The target was the transcriptional repressor NrdR.

Target sequence: MKCPYCSSPDSRVINSRPSDDGASIRRRRECLTCTRRFTTYERAQLEPLMVVKRSGVREAFNPDKLLRGLALASEKRPVEEAALRTFAYSFEDEVQGGEIPTEEIGRRAMTFLRPLDDVAYIRFASVYRDFDSLERFIEEIRGLKGHEDEAPKSDPA

Starting binder: QSYRELFYEYFERRVRRRYRALKEALARDPGDELLAEVAEAFRELLNEKAPEFAEAFDDQYDRDELERKLAQ

Predicted starting complex, target first:
Amino acid sequence: MKCPYCSSPDSRVINSRPSDDGASIRRRRECLTCTRRFTTYERAQLEPLMVVKRSGVREAFNPDKLLRGLALASEKRPVEEAALRTFAYSFEDEVQGGEIPTEEIGRRAMTFLRPLDDVAYIRFASVYRDFDSLERFIEEIRGLKGHEDEAPKSDPA
Amino acid sequence: QSYRELFYEYFERRVRRRYRALKEALARDPGDELLAEVAEAFRELLNEKAPEFAEAFDDQYDRDELERKLAQ
């Protein structure tokens, strides 16, 4: 632990105790070089879920960014913000192994929105899916009406 | 031109093309209530929320991919 006063890496722990919230360990330290005392906090760090971009670049998953996209897609629609938040923040708990393709994030979000609201679904899908043509885009919208009365279509989108 | 500006240009172009397709489909079938709702939602997106919507999704493509899509 680097001393905040003299930058020495050498210190000893004088005492330790859980912080008031129980989420960290508060440690009182003494620098072995300059003898000054300071306090440190030790917390568990969750390993972030890594998103793999189409280019192969890896970045940490950001649930607030996903939530913002879902909320914008659902604006003025009868979709509860709490449901969007629960979905966005539960994402890391559901994906084991630490990596997920960007395309899979979009696919799961579309699966989540599809039974909730047709307009929100299409608005979101307009970003995450490259439809082969504008005709395919229109066909996707018309296929949503069929889901209300019939079994899902067998053809992929 | 920054990555963010390239993405906004691509995103706006995509939404505008789809909005035009929605309006054309609605003109051929003016009683289609779902098409009408989606078209209004895209009109609002173009007029009011396109930058915010694009910002939420601006990390989907790398720069080279965006440049290729814009060249089309």

All structures and binding outcomes here were computational predictions, and none was measured.

## Variant 1: F11L+E65F

Binder F11 rested against target V127, while binder E65 grazed target R54. Predicted affinity was essentially unchanged, and the starting design was retained. Leucine still met target V127, suggesting that this contact needed no ring, and F65 only brushed target D130.

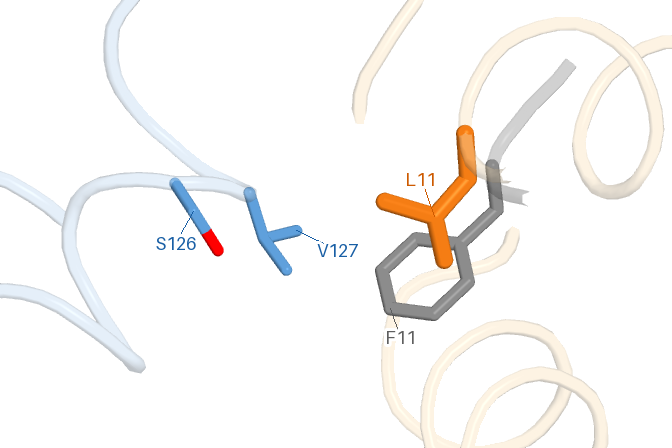
F11L is shown near target S126 and V127, with the old side chain gray, the new one orange and target residues blue. These views use one predicted model apiece and draw its polar contacts as dashes; only those that persist from model to model count as bonds in the text.

## Variant 2: A25M+A56Y

Binder A25 touched target I138, and A56 lay near the target's K65 and G69. The variant ranked far worse and could not be placed reliably. Either larger side chain may have crowded the interface.

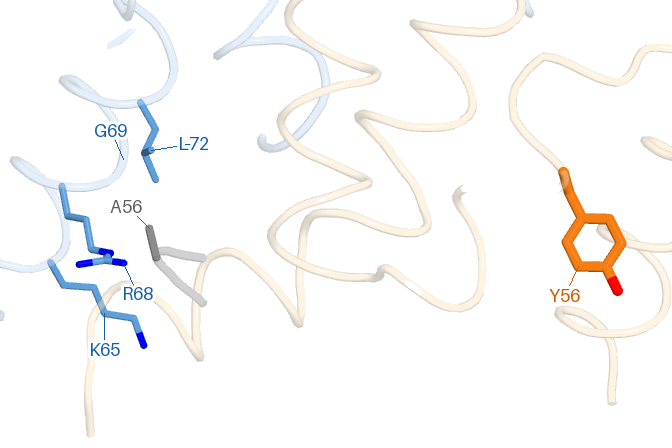
A56Y is overlaid on the earlier pose beside target K65, R68, G69 and L72.

## Variant 3: L22A+E44R

Binder L22 contacted target F137 and I138, and E44 formed a salt bridge with target K76. The variant scored level with the start and was set aside. Alanine scarcely reached target I138, while arginine paired with target E75 but approached the positive K76. Gains and losses may have cancelled.

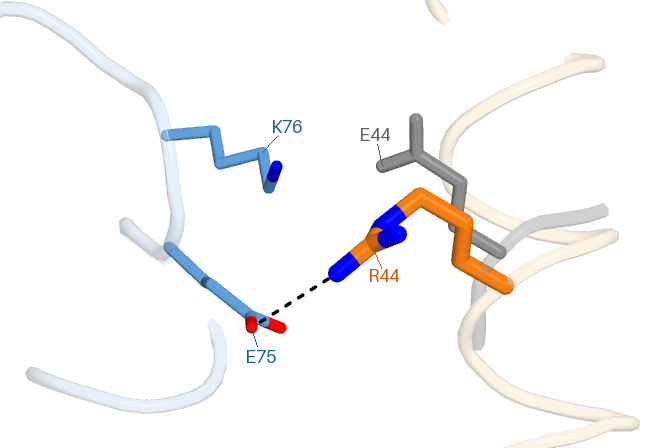
E44R is shown with target E75 and K76.

## Variant 4: F57V+Q60L

Binder F57 nestled among target G69, F124, V127 and Y128, the last also touched by binder Q60. Predicted affinity held steady, so neither mutation was kept. V57 retained only target V127, while L60 met target T102 and Y128, perhaps compensating for the lost ring.

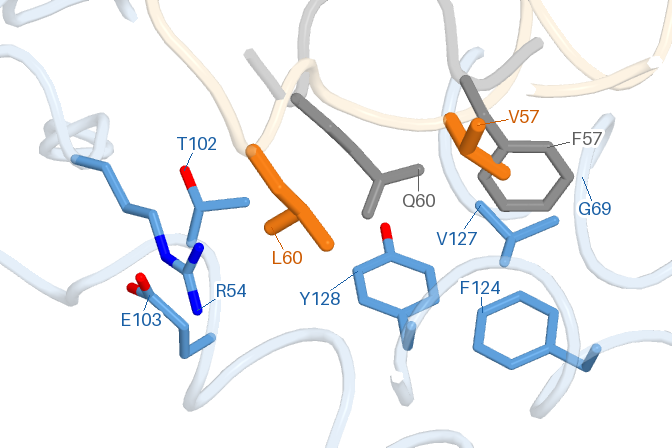
F57V+Q60L is shown with target G69, T102, F124, V127 and Y128.

## Variant 5: K69F

K69, in the binder's third helix, formed a salt bridge with target D130. The modelled interaction became much weaker. No dependable pose emerged, but phenylalanine cannot pair with a carboxylate, so the lost charge plausibly mattered.

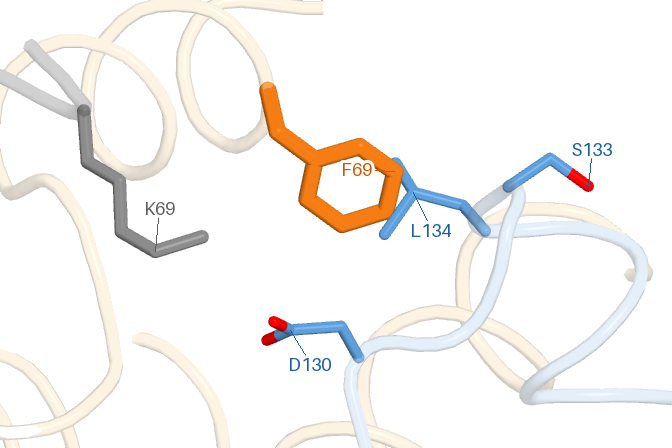
K69F is overlaid on the earlier pose near target D130, S133 and L134.

## Variant 6: R14V+F53I+E65Y

Binder R14 hydrogen-bonded to the target backbone at S126 and V127 and paired with D130. Binder F53 covered target L72, A73, R123 and V127, while E65 skimmed target R54. This was a poorer predicted binder. V14 lost the polar contacts and I53 kept only target L72, losses that apparently outweighed new hydrogen bonds, including one from Y65 to target R54.

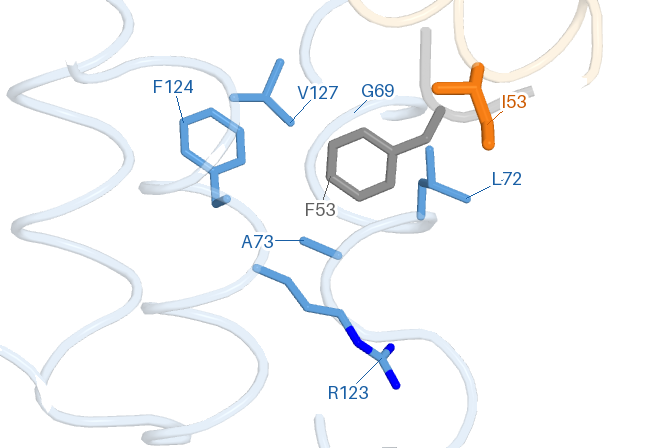
F53I is shown among target L72, A73, R123 and V127.

## Variant 7: L34Y

L34, in the binder's second helix, lay against target D118, I141 and K145. Predicted affinity decreased sharply. The binding geometry became uncertain, possibly because tyrosine was too bulky for this site.

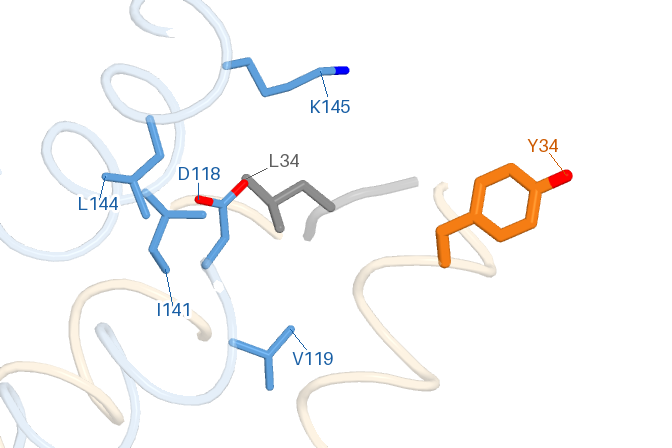
L34Y is overlaid on the earlier pose beside target D118, I141 and K145.

## Variant 8: R18K+D29P+E44V

Binder R18 hydrogen-bonded to the target backbone at S126 and R129 and touched F131 and F137. Binder D29 grazed target R142, and E44 paired with target K76. The variant scored far below the start. Without a trustworthy pose, lost polar contacts could not be distinguished from backbone strain caused by proline.

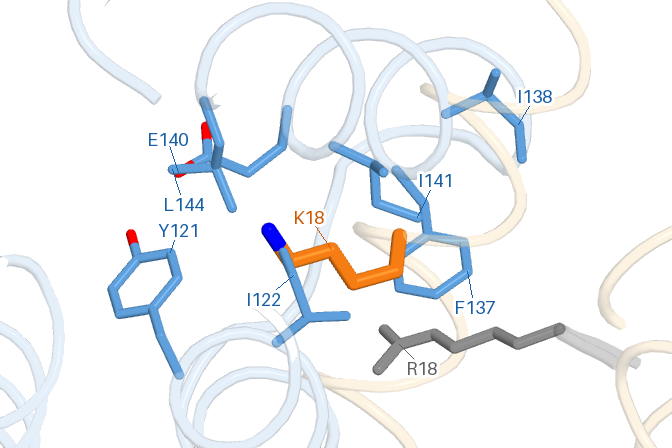
R18K is overlaid on the earlier pose with target I122, F137, I138 and I141.

## Variant 9: L34F+Q60F

Phenylalanines replaced binder L34, beside target I141, and binder Q60, beside target Y128. The result was a much poorer predicted binder, with no reliable placement. Together with L34Y, this suggested that position 34 disfavored rings, although Q60F may have contributed.

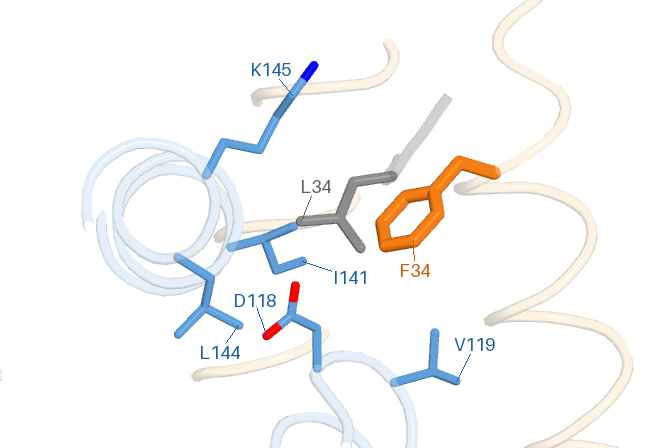
L34F is overlaid on the earlier pose near target D118, I141 and K145.

## Variant 10: V15L+E44D

Binder V15 had no consistent target contact, whereas E44 paired with target K76. Predicted affinity increased, making this the best design so far. D44 preserved the salt bridge, L15 still lacked a steady partner, and Q60 slipped off target Y128. These contacts did not explain the gain.

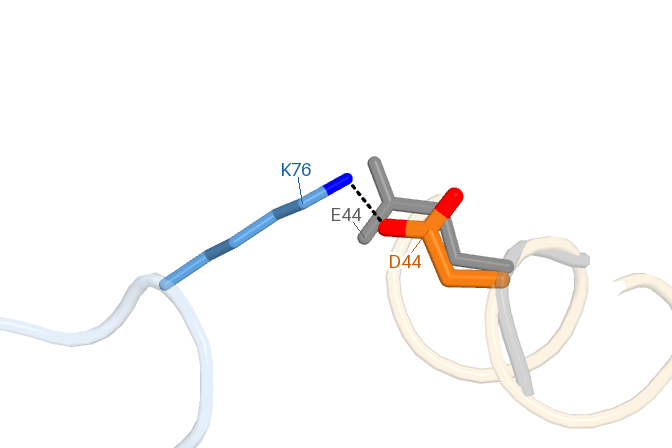
E44D is shown beside target K76.

## Variant 11: R14K+F42L

Binder R14 engaged the target's S126 backbone and D130, while F42 sat against target I122, R123, S126 and F137. The variant ranked worse than variant 10. Lysine kept the salt bridge and bonded to the target's V127 backbone, but L42 reached only target F137. Reduced packing was a likely, though unisolated, cause.

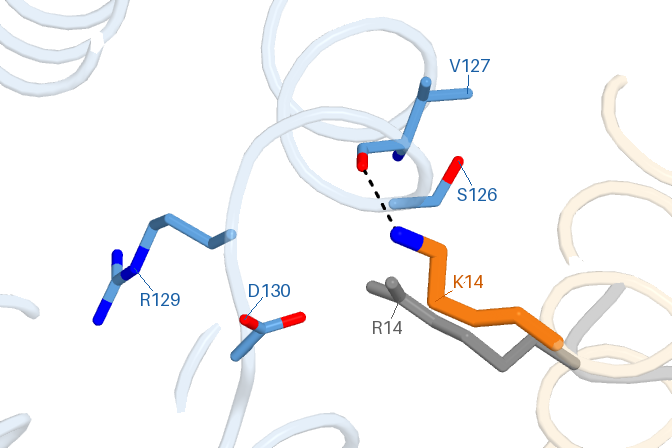
R14K is shown with target S126, V127, R129 and D130.

## Variant 12: F57S

In the best design so far, F57 contacted target G69, F124 and V127. With serine, the modelled interaction grew weaker. Only the V127 contact survived, probably because a small polar side chain could not cover this hydrophobic patch.

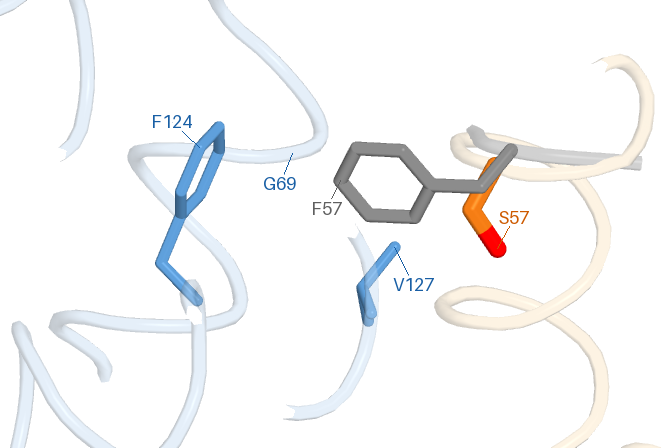
F57S is shown against target G69, F124 and V127.

## Variant 13: R18L

Binder R18 bonded to the target backbone at S126 and R129 while lying against F131 and F137. The variant scored above variant 10 and was carried forward. Leucine gave up those hydrogen bonds but touched target S126 and F137, and the binder's A41 backbone gained a bond to target R123. A nonpolar residue may have suited the aromatic surroundings better than a charge.

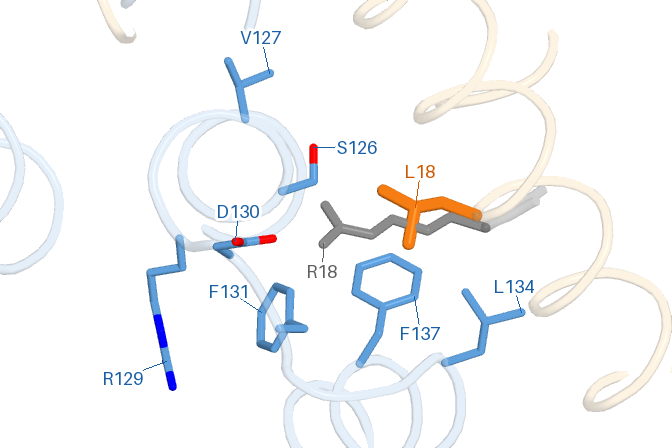
R18L is shown among target S126, R129, F131 and F137.

## Variant 14: Q60V

The binder's loop residue Q60 again lay on target Y128. Predicted affinity increased, and the mutation was kept. Valine contacted both V127 and Y128 of the target, probably extending the hydrophobic cover provided by binder F57.

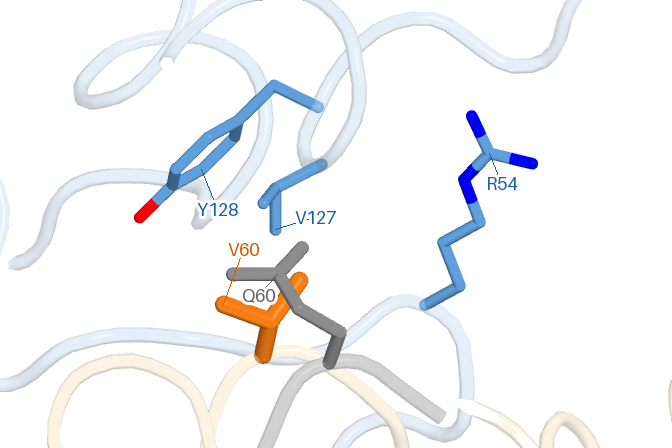
Q60V is shown with target R54, V127 and Y128.

## Variant 15: L35D+F42H+D58E

Binder L35 touched target I138 and I141, F42 spanned target I122, R123, S126 and F137, and D58 paired with target K65. The variant ranked far worse than variant 14. D35 and E58 made only glancing contacts, and H42 retained just target R123. Polar groups facing hydrophobic surface were probably costly, as the lost salt bridge may have been.

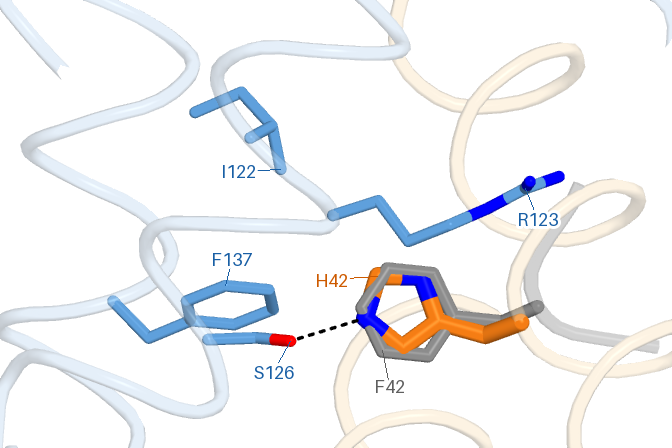
F42H is shown among target I122, R123, S126 and F137.

## Variant 16: F57L

The ring of binder F57 reached target G69, F124, V127 and Y128. Predicted affinity decreased steeply. Leucine missed Y128, and the bond between binder A41 and target R123 disappeared. The ring's reach seemed important here, although valine had been tolerated alongside Q60L in the starting design.

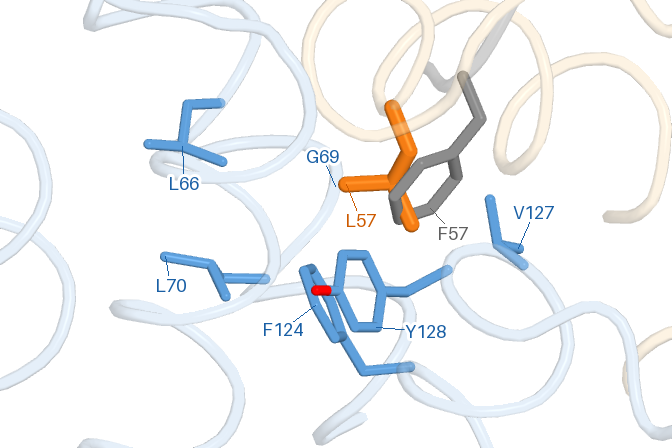
F57L is shown with target G69, F124, V127 and Y128.

## Variant 17: R14Q+E65Q

Binder R14 bonded to the target backbone at S126 and R129, and E65 formed a salt bridge with target R54. The variant ranked about level with variant 14, which was retained. Q14 merely brushed target F131, and Q65 touched target R54 without the charge pairing. Those polar contacts apparently contributed little overall.

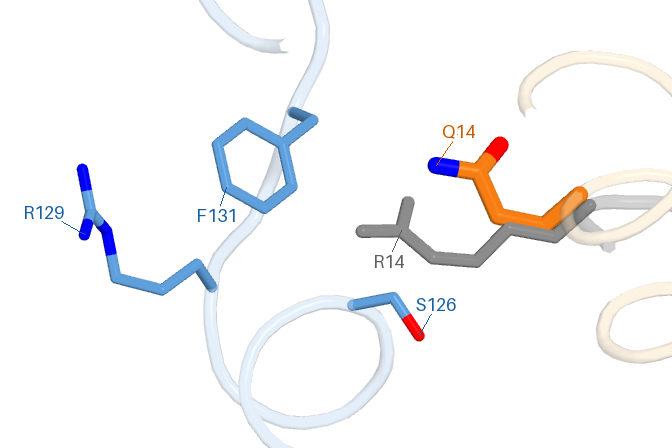
R14Q is shown near target S126, R129 and F131.

## Variant 18: F11L+D58F+D59G

Binder F11 touched target V127, and both aspartates paired with target K65. Binder D59 also bonded through its backbone to target K53 and lay near the negative target E59. The modelled interaction became stronger, and all three mutations were adopted. L11 kept its contact, G59 kept the backbone bond, and the F58 backbone bonded to target K65. Relief of charge repulsion may have helped, but no mutation was tested alone.

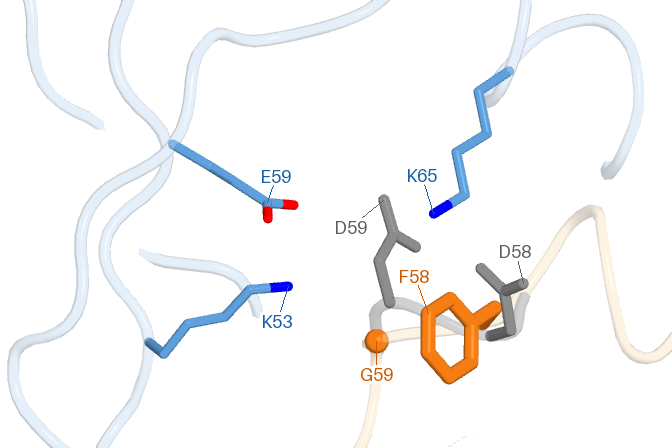
D58F+D59G is shown with target K53, E59 and K65.

## Variant 19: L34I

Binder L34 now contacted target D118, I141, L144 and K145. Predicted affinity hardly moved, so leucine stayed. Isoleucine retained target I141 and K145, suggesting that an aliphatic residue of similar size sufficed.

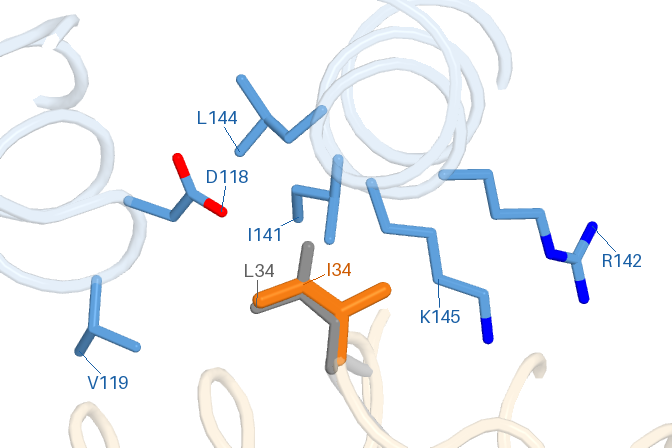
L34I is shown beside target D118, I141, L144 and K145.

## The resulting design

Variant 18 was the best overall, a far better predicted binder than the start. It carried F11L+V15L+R18L+E44D+D58F+D59G+Q60V.

Final sequence: QSYRELFYEYLERRLRRLYRALKEALARDPGDELLAEVAEAFRDLLNEKAPEFAEAFFGVYDRDELERKLAQ

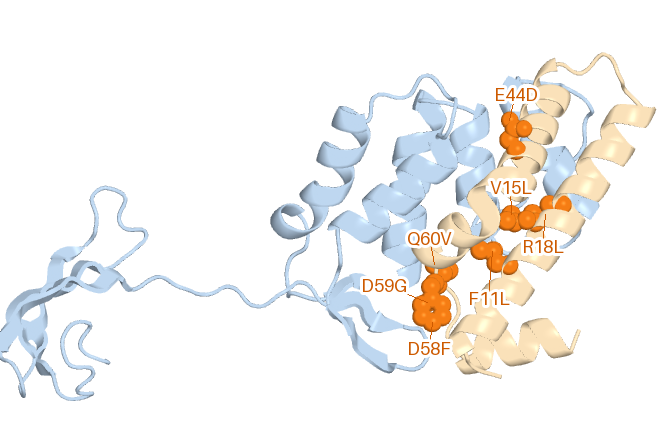
The final complex is shown with the target pale blue, the binder pale orange and mutated side chains as orange spheres.

The predictions favored closely fitted hydrophobic side chains. Single mutations supported leucine at binder position 18 against target F137, and phenylalanine at 57 and valine at 60 over target V127 and Y128. Binder position 34 accepted leucine or isoleucine. Combined mutations suggested, less directly, keeping binder L35, F42 and F53.

Among polar contacts, the predictions favored binder K69 opposite target D130, whereas the binder's charges at 14, 58, 59 and 65 could be removed in some combinations. The changes to avoid were rings at binder positions 34 and 69, serine or leucine at 57 and, more tentatively, polar residues at 35 and 42 or joint enlargement of A25 and A56.